# Nanobody variants against the acyl-CoA thioester hydrolase YbgC

The nanobody covers a stretch of β-sheet on YbgC, an acyl-CoA thioester hydrolase from Alphaproteobacteria, along with neighbouring loops and part of a helix. The strands mix charged side chains with leucines, while the helix presents tyrosines.

Target sequence: MTHRLPIRVYYEDTDMAGIVYYANYLKFIERGRTEFVRELGVDQRQLKEDEGIVFAVRHVDADYLGSAKFDDMLSVETTIETITGVRLVFRQDVRRDGDLLFTALVTIVAINEAGAPARLPANIRRKLH

Starting nanobody: EVQLVESGGGVVQPGGSLRLSCAASGFTLSSYYMYWYRQAAGIERELIASINKWGRTEYADSVKGRFTISRDNSENTMYLQMNSLRAEDTGLYYCVKVDTRIGGSHIVEKVWGQGTLVTVSS

Folding the sequences together gives this model.
């Protein structure tokens, strides 16, 4: 149920204060979502090529609860919060040694070539249970 | 002005129960990550329970199954229900608000209450 992705913090991830720049947590959790969705059997490239459907982030509601530094090993933990026919909400936590540093609810929608809402892939919708 | 006032501490026998309260003023409690910490003599403060703005809770292994964090948004108050108390639960219990500001970097600060003393002894 919970997908975990290890991420090491590099210099490129940090800011002038010597901690991970706040916006880079969004990049870390995007990698987490991509790998989680892959493990659920969704090939995003193929989905785009075959059906013209891509995933888009509609909303991120996040809290920054701690800081990470160069060479920290982080765990990006992804759980499905809610699934409907058109909307997928992930809960994503970033931890270091169990300590919660960042947490977010991320709302994903599928969109078609016109930019309008589309149905989520069936193999994602089946995870409602 | 942000204030956190703990109450409900006291002396209780092993196996007993207590309910701690944290009355918040100067902010809306349900909009923030809130924590209970405790500190026994000679030991560093320990995070024991948290509740986030979405209502999700987490517990330290040492209290899991015995303690329950909750809140009453209409009273702007957070609670810690402590059951099956043990001698090692003795300590000063703090309510904590996490305050984060974002600019070029981010700053995470904790705002602490004064603490309420819990003594578990026979």

All structures and binding effects described here are computed rather than measured. Numbering is sequential along each chain and follows no antibody scheme. Each mutant is made from and compared with the reference, the best design so far, beginning with the starting nanobody.

## Mutant 1

With Tyr33Leu in CDR1 and Ile102Asp in CDR3, computed binding goes down. In the reference, Tyr33 rests against target Asp63, Leu65, Leu100 and Thr103, and Ile102 against target Tyr22 and Tyr64. The mutant cannot be placed reliably. Burying a carboxylate beside two aromatic rings is plausibly costly, though either edit could be responsible.

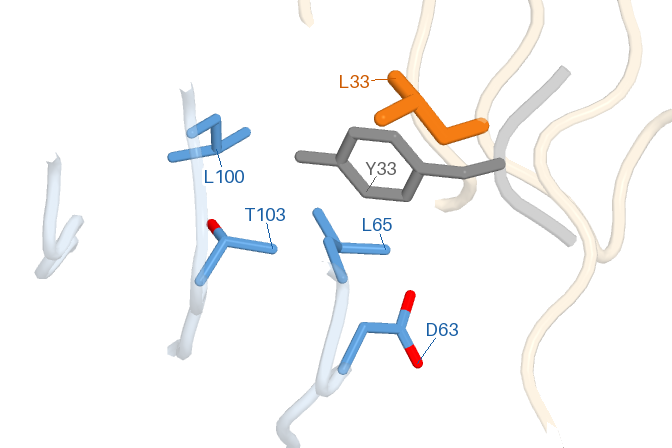
Tyr33Leu beside target Asp63, Leu65, Leu100 and Thr103, with the old side chain gray, the new one orange and target residues blue. The close-ups each come from a single predicted structure, whose polar contacts are dashed; the text counts only contacts that most of the models share.

## Mutant 2

The CDR3 pair Thr100Leu and Gly103Leu comes out behind in the prediction. Thr100 lies against target Tyr64 and hydrogen-bonds to its backbone, while Gly103 only grazes target Tyr22. The new contacts are uncertain, but leucine lacks threonine's hydroxyl, and replacing glycine may restrict the loop.

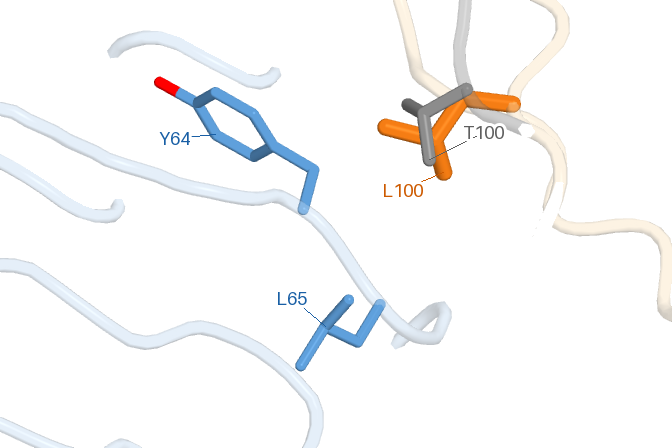
Thr100Leu with target Tyr64 and Leu65.

## Mutant 3

Tyr33Phe and Gly104Ser give higher predicted affinity, and this mutant becomes the reference. Phe33 keeps target Asp63, Leu65 and Thr103 but loses Leu100, suggesting that the tyrosine hydroxyl is dispensable. In CDR3, Ser104 brushes target Asp15 and Tyr21 much as glycine does. These contacts do not explain the gain.

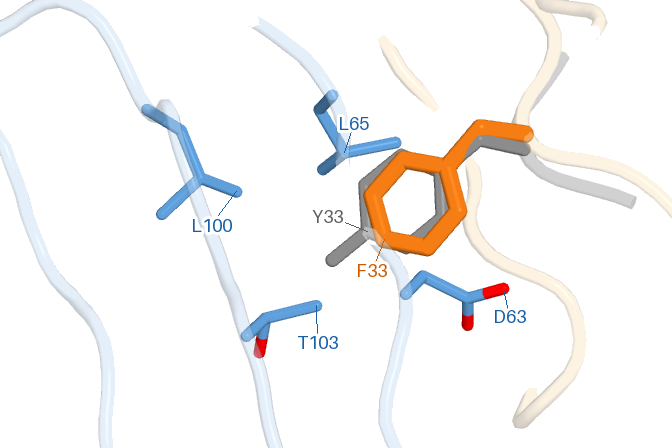
Tyr33Phe with target Asp63, Leu65, Leu100 and Thr103.

## Mutant 4

With Ile102Pro and Ser105Arg, the modelled interaction gets much weaker. The edits replace the side chain lying on target Tyr22 and Tyr64 and the serine hydrogen-bonded to target Asp15. No dependable arrangement emerges. Proline may distort CDR3, and arginine may be too long despite its complementary charge.

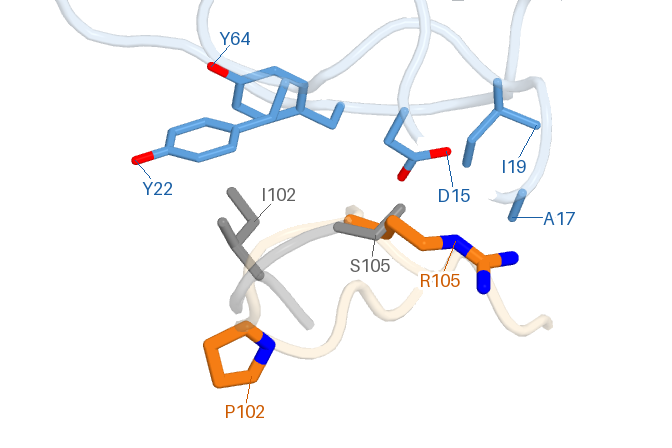
Ser105Arg and Ile102Pro with target Asp15, Ala17, Ile19, Tyr22 and Tyr64.

## Mutant 5

The predicted effect of Glu58Gln in CDR2 and Val98Leu in CDR3 is strongly negative. Glu58 forms a salt bridge with target Arg95, close to the like-charged Asp93, and Val98 touches target Leu65. The mutant's placement is unresolved. Losing the bridge may outweigh any relief from repulsion, or leucine may crowd its neighbours.

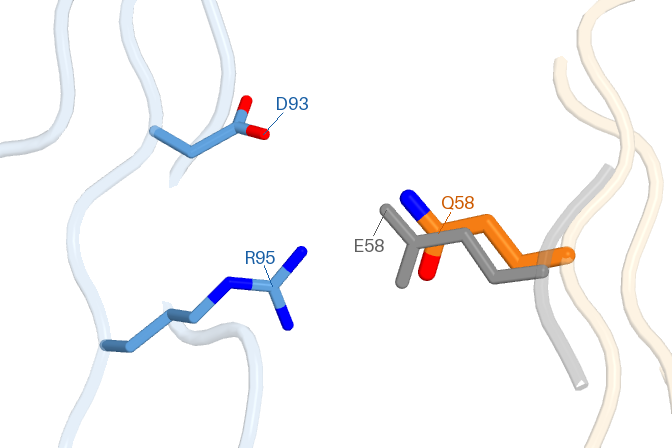
Glu58Gln with target Asp93 and Arg95.

## Mutant 6

Arg56Ser in CDR2 and the reversion Ser104Gly lower predicted affinity. Arg56 lies against target Arg91 despite their shared charge, whereas serine hardly reaches it. Binder position 104 skims target Asp15 and Tyr21 either way. Lost packing could explain the drop, but so could a more flexible CDR3.

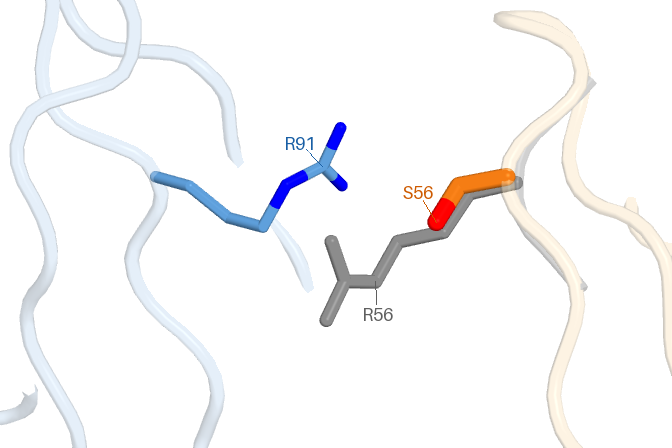
Arg56Ser with target Arg91.

## Mutant 7

With Arg56Glu and Glu58Trp, computed binding goes down sharply. Glutamate might seem a better partner than arginine for target Arg91, but tryptophan cannot keep the salt bridge to target Arg95. The model settles on no trustworthy complex, leaving the effect of the charge reversal itself unknown.

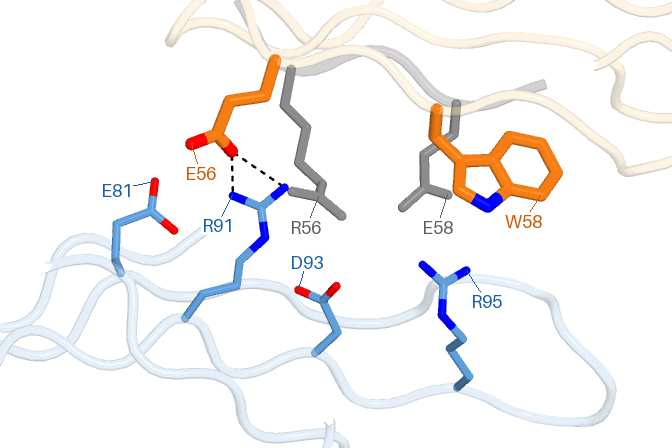
Arg56Glu and Glu58Trp with target Glu81, Arg91, Asp93 and Arg95.

## Mutant 8

Arg56Lys with Ile102Gln comes out far behind in the prediction. Lysine keeps the charge but lacks the flat guanidinium that may help Arg56 lie against target Arg91. Glutamine puts a polar amide where isoleucine meets target Tyr22 and Tyr64. Either could hurt, and the modelled structure is too uncertain to say which.

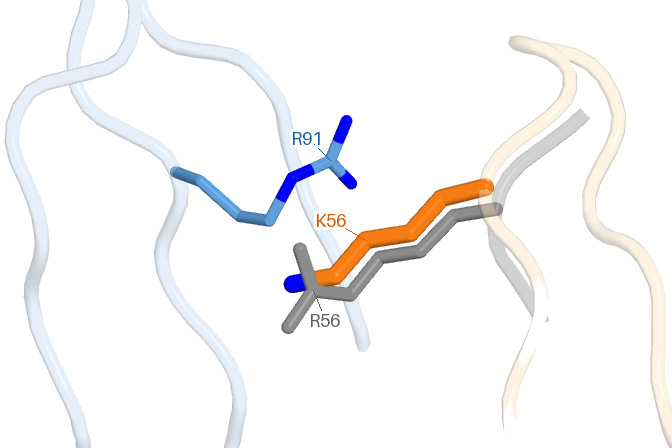
Arg56Lys with target Arg91.

## Mutant 9

With Lys53Arg in CDR2 and His106Phe in CDR3, the modelled interaction gets stronger, and both edits carry forward. Arg53 keeps lysine's salt bridges to target Asp61 and Asp63. His106 touches target Ile19 and Tyr22 and hydrogen-bonds to the backbone of Gly66. Phe106 gives up that bond but nestles among target Ile19, Tyr22, Tyr25, Tyr64, Gly66 and Ser67.

A nonpolar ring plausibly suits this tyrosine-rich patch, though the credit cannot be divided between the edits. Elsewhere, binder Phe33 gains contact with target Leu100, and binder Val108 loses target Gly66.

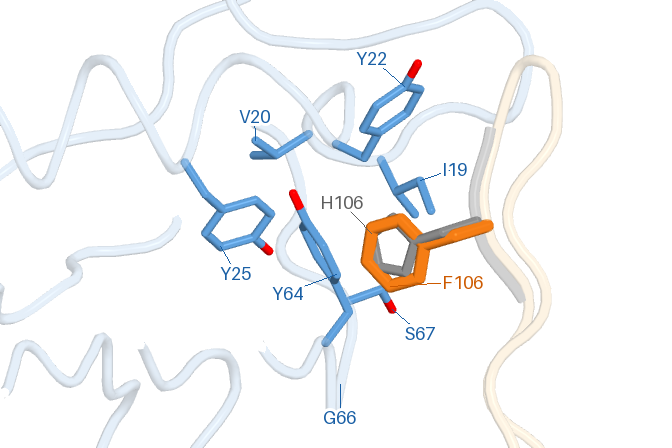
His106Phe with target Ile19, Val20, Tyr22, Tyr25, Tyr64, Gly66 and Ser67.

## Mutant 10

Arg53His and Val98Ile give much lower predicted affinity. In the reference, Arg53 bridges target Asp61 and Asp63, while Val98 only just reaches target Leu65. The mutant has no reliable binding geometry, but histidine, shorter and mostly neutral, is probably a poor partner for two aspartates.

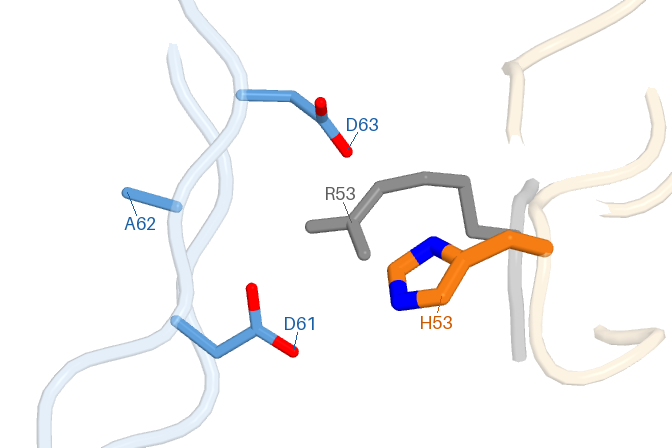
Arg53His laid onto the earlier design's pose, with target Asp61, Ala62 and Asp63.

## Mutant 11

Ile102Val alone sends computed binding down steeply. Isoleucine contacts both target Tyr22 and Tyr64, while valine, one carbon smaller, keeps only Tyr22. Hydrophobic character therefore seems insufficient here without the reach to span both rings.

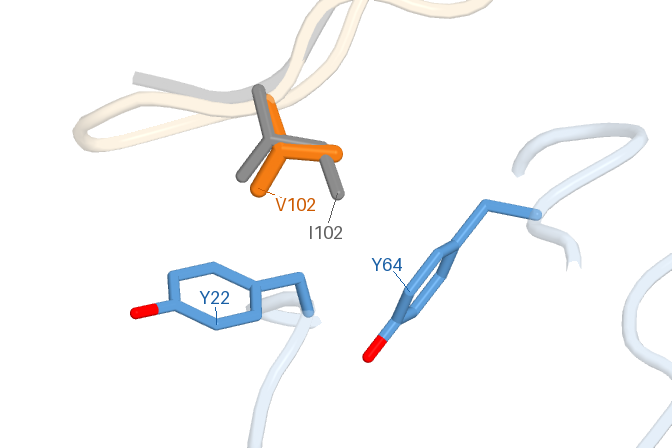
Ile102Val with target Tyr22 and Tyr64.

## Mutant 12

Phe33Val has a positive predicted effect and joins the reference. Valine keeps target Asp63 and Leu65 and gives up Leu100 and Thr103, while binder Trp54 gains contact with target Thr103. The smaller side chain may let the tryptophan settle against the sheet. Since no ring is needed here, Ile102Asp looks the likelier cause of the drop in mutant 1, although leucine may fit differently from valine.

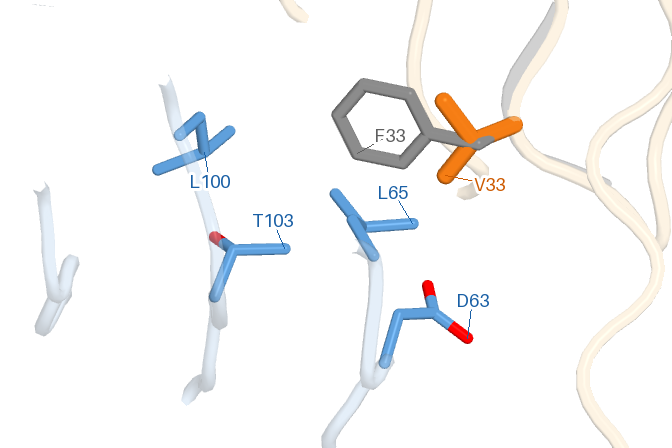
Phe33Val with target Asp63, Leu65, Leu100 and Thr103.

## Mutant 13

Trp54Asn and Ser104Val make the modelled interaction far weaker. Trp54, in CDR2, hydrogen-bonds to target Asp61 and covers it along with Thr103, Ala104 and Leu105, whereas Ser104 is peripheral. No firm picture of the mutant emerges, but asparagine is unlikely to replace the indole's broad surface.

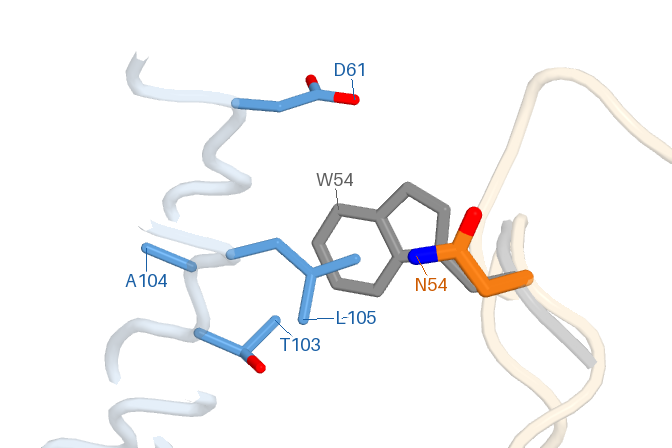
Trp54Asn laid onto the earlier design's pose, with target Asp61, Thr103, Ala104 and Leu105.

## Mutant 14

For Arg56Gln with Val108Leu, predicted affinity is much lower. In this reference, Arg56 forms a salt bridge with target Glu81 as well as touching Arg91, and Val108 in CDR3 sits against target Leu65 and Gly66. The new contacts cannot be read with confidence. Neutral glutamine would forfeit the bridge, and leucine may be too bulky.

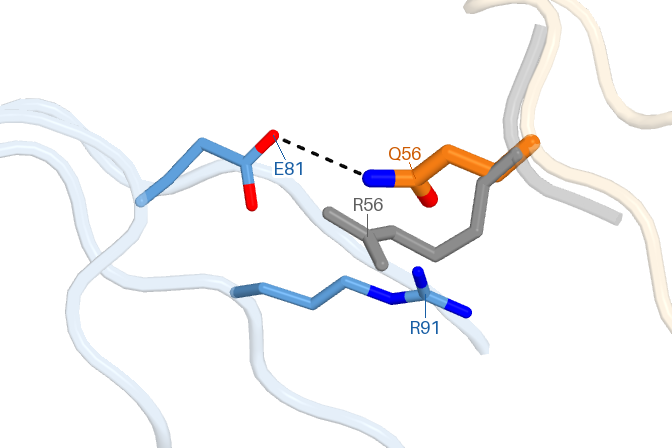
Arg56Gln with target Glu81 and Arg91.

## Mutant 15

Arg53His and Arg56His together fall far behind in the prediction. Between them, the arginines pair with target Asp61, Asp63 and Glu81. Histidines probably lack the charge and length to do so, although the mutant's position on the target is doubtful.

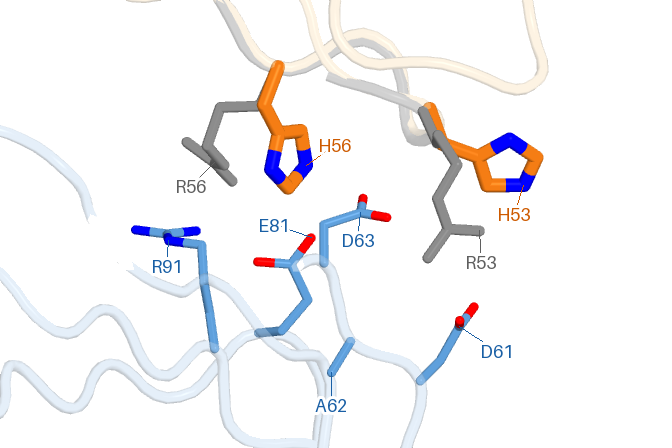
Arg53His and Arg56His laid onto the earlier design's pose, with target Asp61, Ala62, Asp63, Glu81 and Arg91.

## Mutant 16

With Asn52Ser and Arg53Lys in CDR2, computed binding goes down. Neither residue at binder position 52 touches the target consistently, and lysine retains the bridges to target Asp61 and Asp63, so the contacts leave the drop unexplained. A preference for arginine would agree with mutant 9, but neither comparison isolates it.

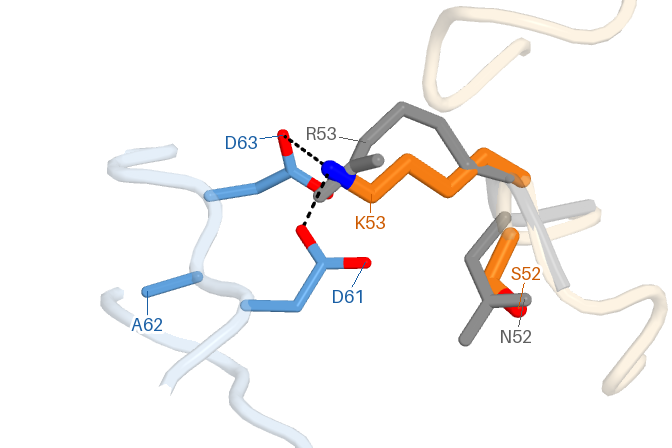
Arg53Lys and Asn52Ser with target Asp61, Ala62 and Asp63.

## What this target wants

The best design is mutant 12, which differs from the start by Tyr33Val, Lys53Arg, Gly104Ser and His106Phe. Its predicted binding is far stronger than the starting nanobody's, and its interface is confidently modelled.

Final sequence: EVQLVESGGGVVQPGGSLRLSCAASGFTLSSYVMYWYRQAAGIERELIASINRWGRTEYADSVKGRFTISRDNSENTMYLQMNSLRAEDTGLYYCVKVDTRIGSSFIVEKVWGQGTLVTVSS

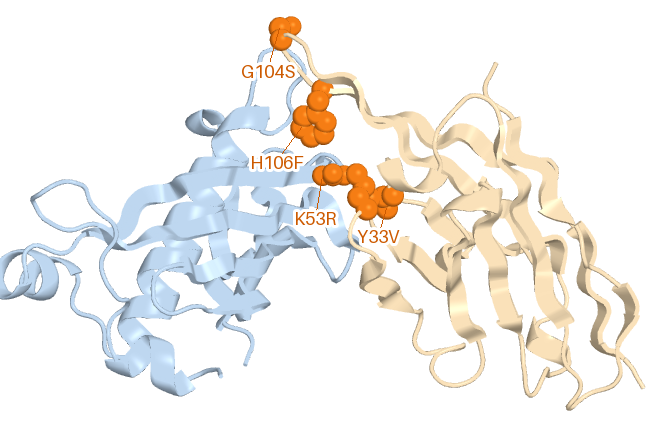
The whole final complex, with the target pale blue, the binder pale orange and side chains that differ from the start as orange spheres.

The clearest evidence comes from single edits. At binder position 102, the predictions favor isoleucine, which spans target Tyr22 and Tyr64, over valine. At binder position 33, they favor compact valine over phenylalanine.

Paired edits suggest the rest. Along the sheet, the predictions favor binder Arg53 facing target Asp61 and Asp63, the broad ring of binder Trp54 beside it, and binder Arg56 and Glu58 opposite target Glu81 and Arg95, respectively. In CDR3, they favor phenylalanine at 106 for the tyrosine-rich patch, small hydrogen-bonding residues at 100 and 105, and valines at 98 and 108 against target Leu65. They argue against shortening position 102 or making it polar, shrinking Trp54, and neutralizing the charged residues of CDR2, even where a like charge lies nearby.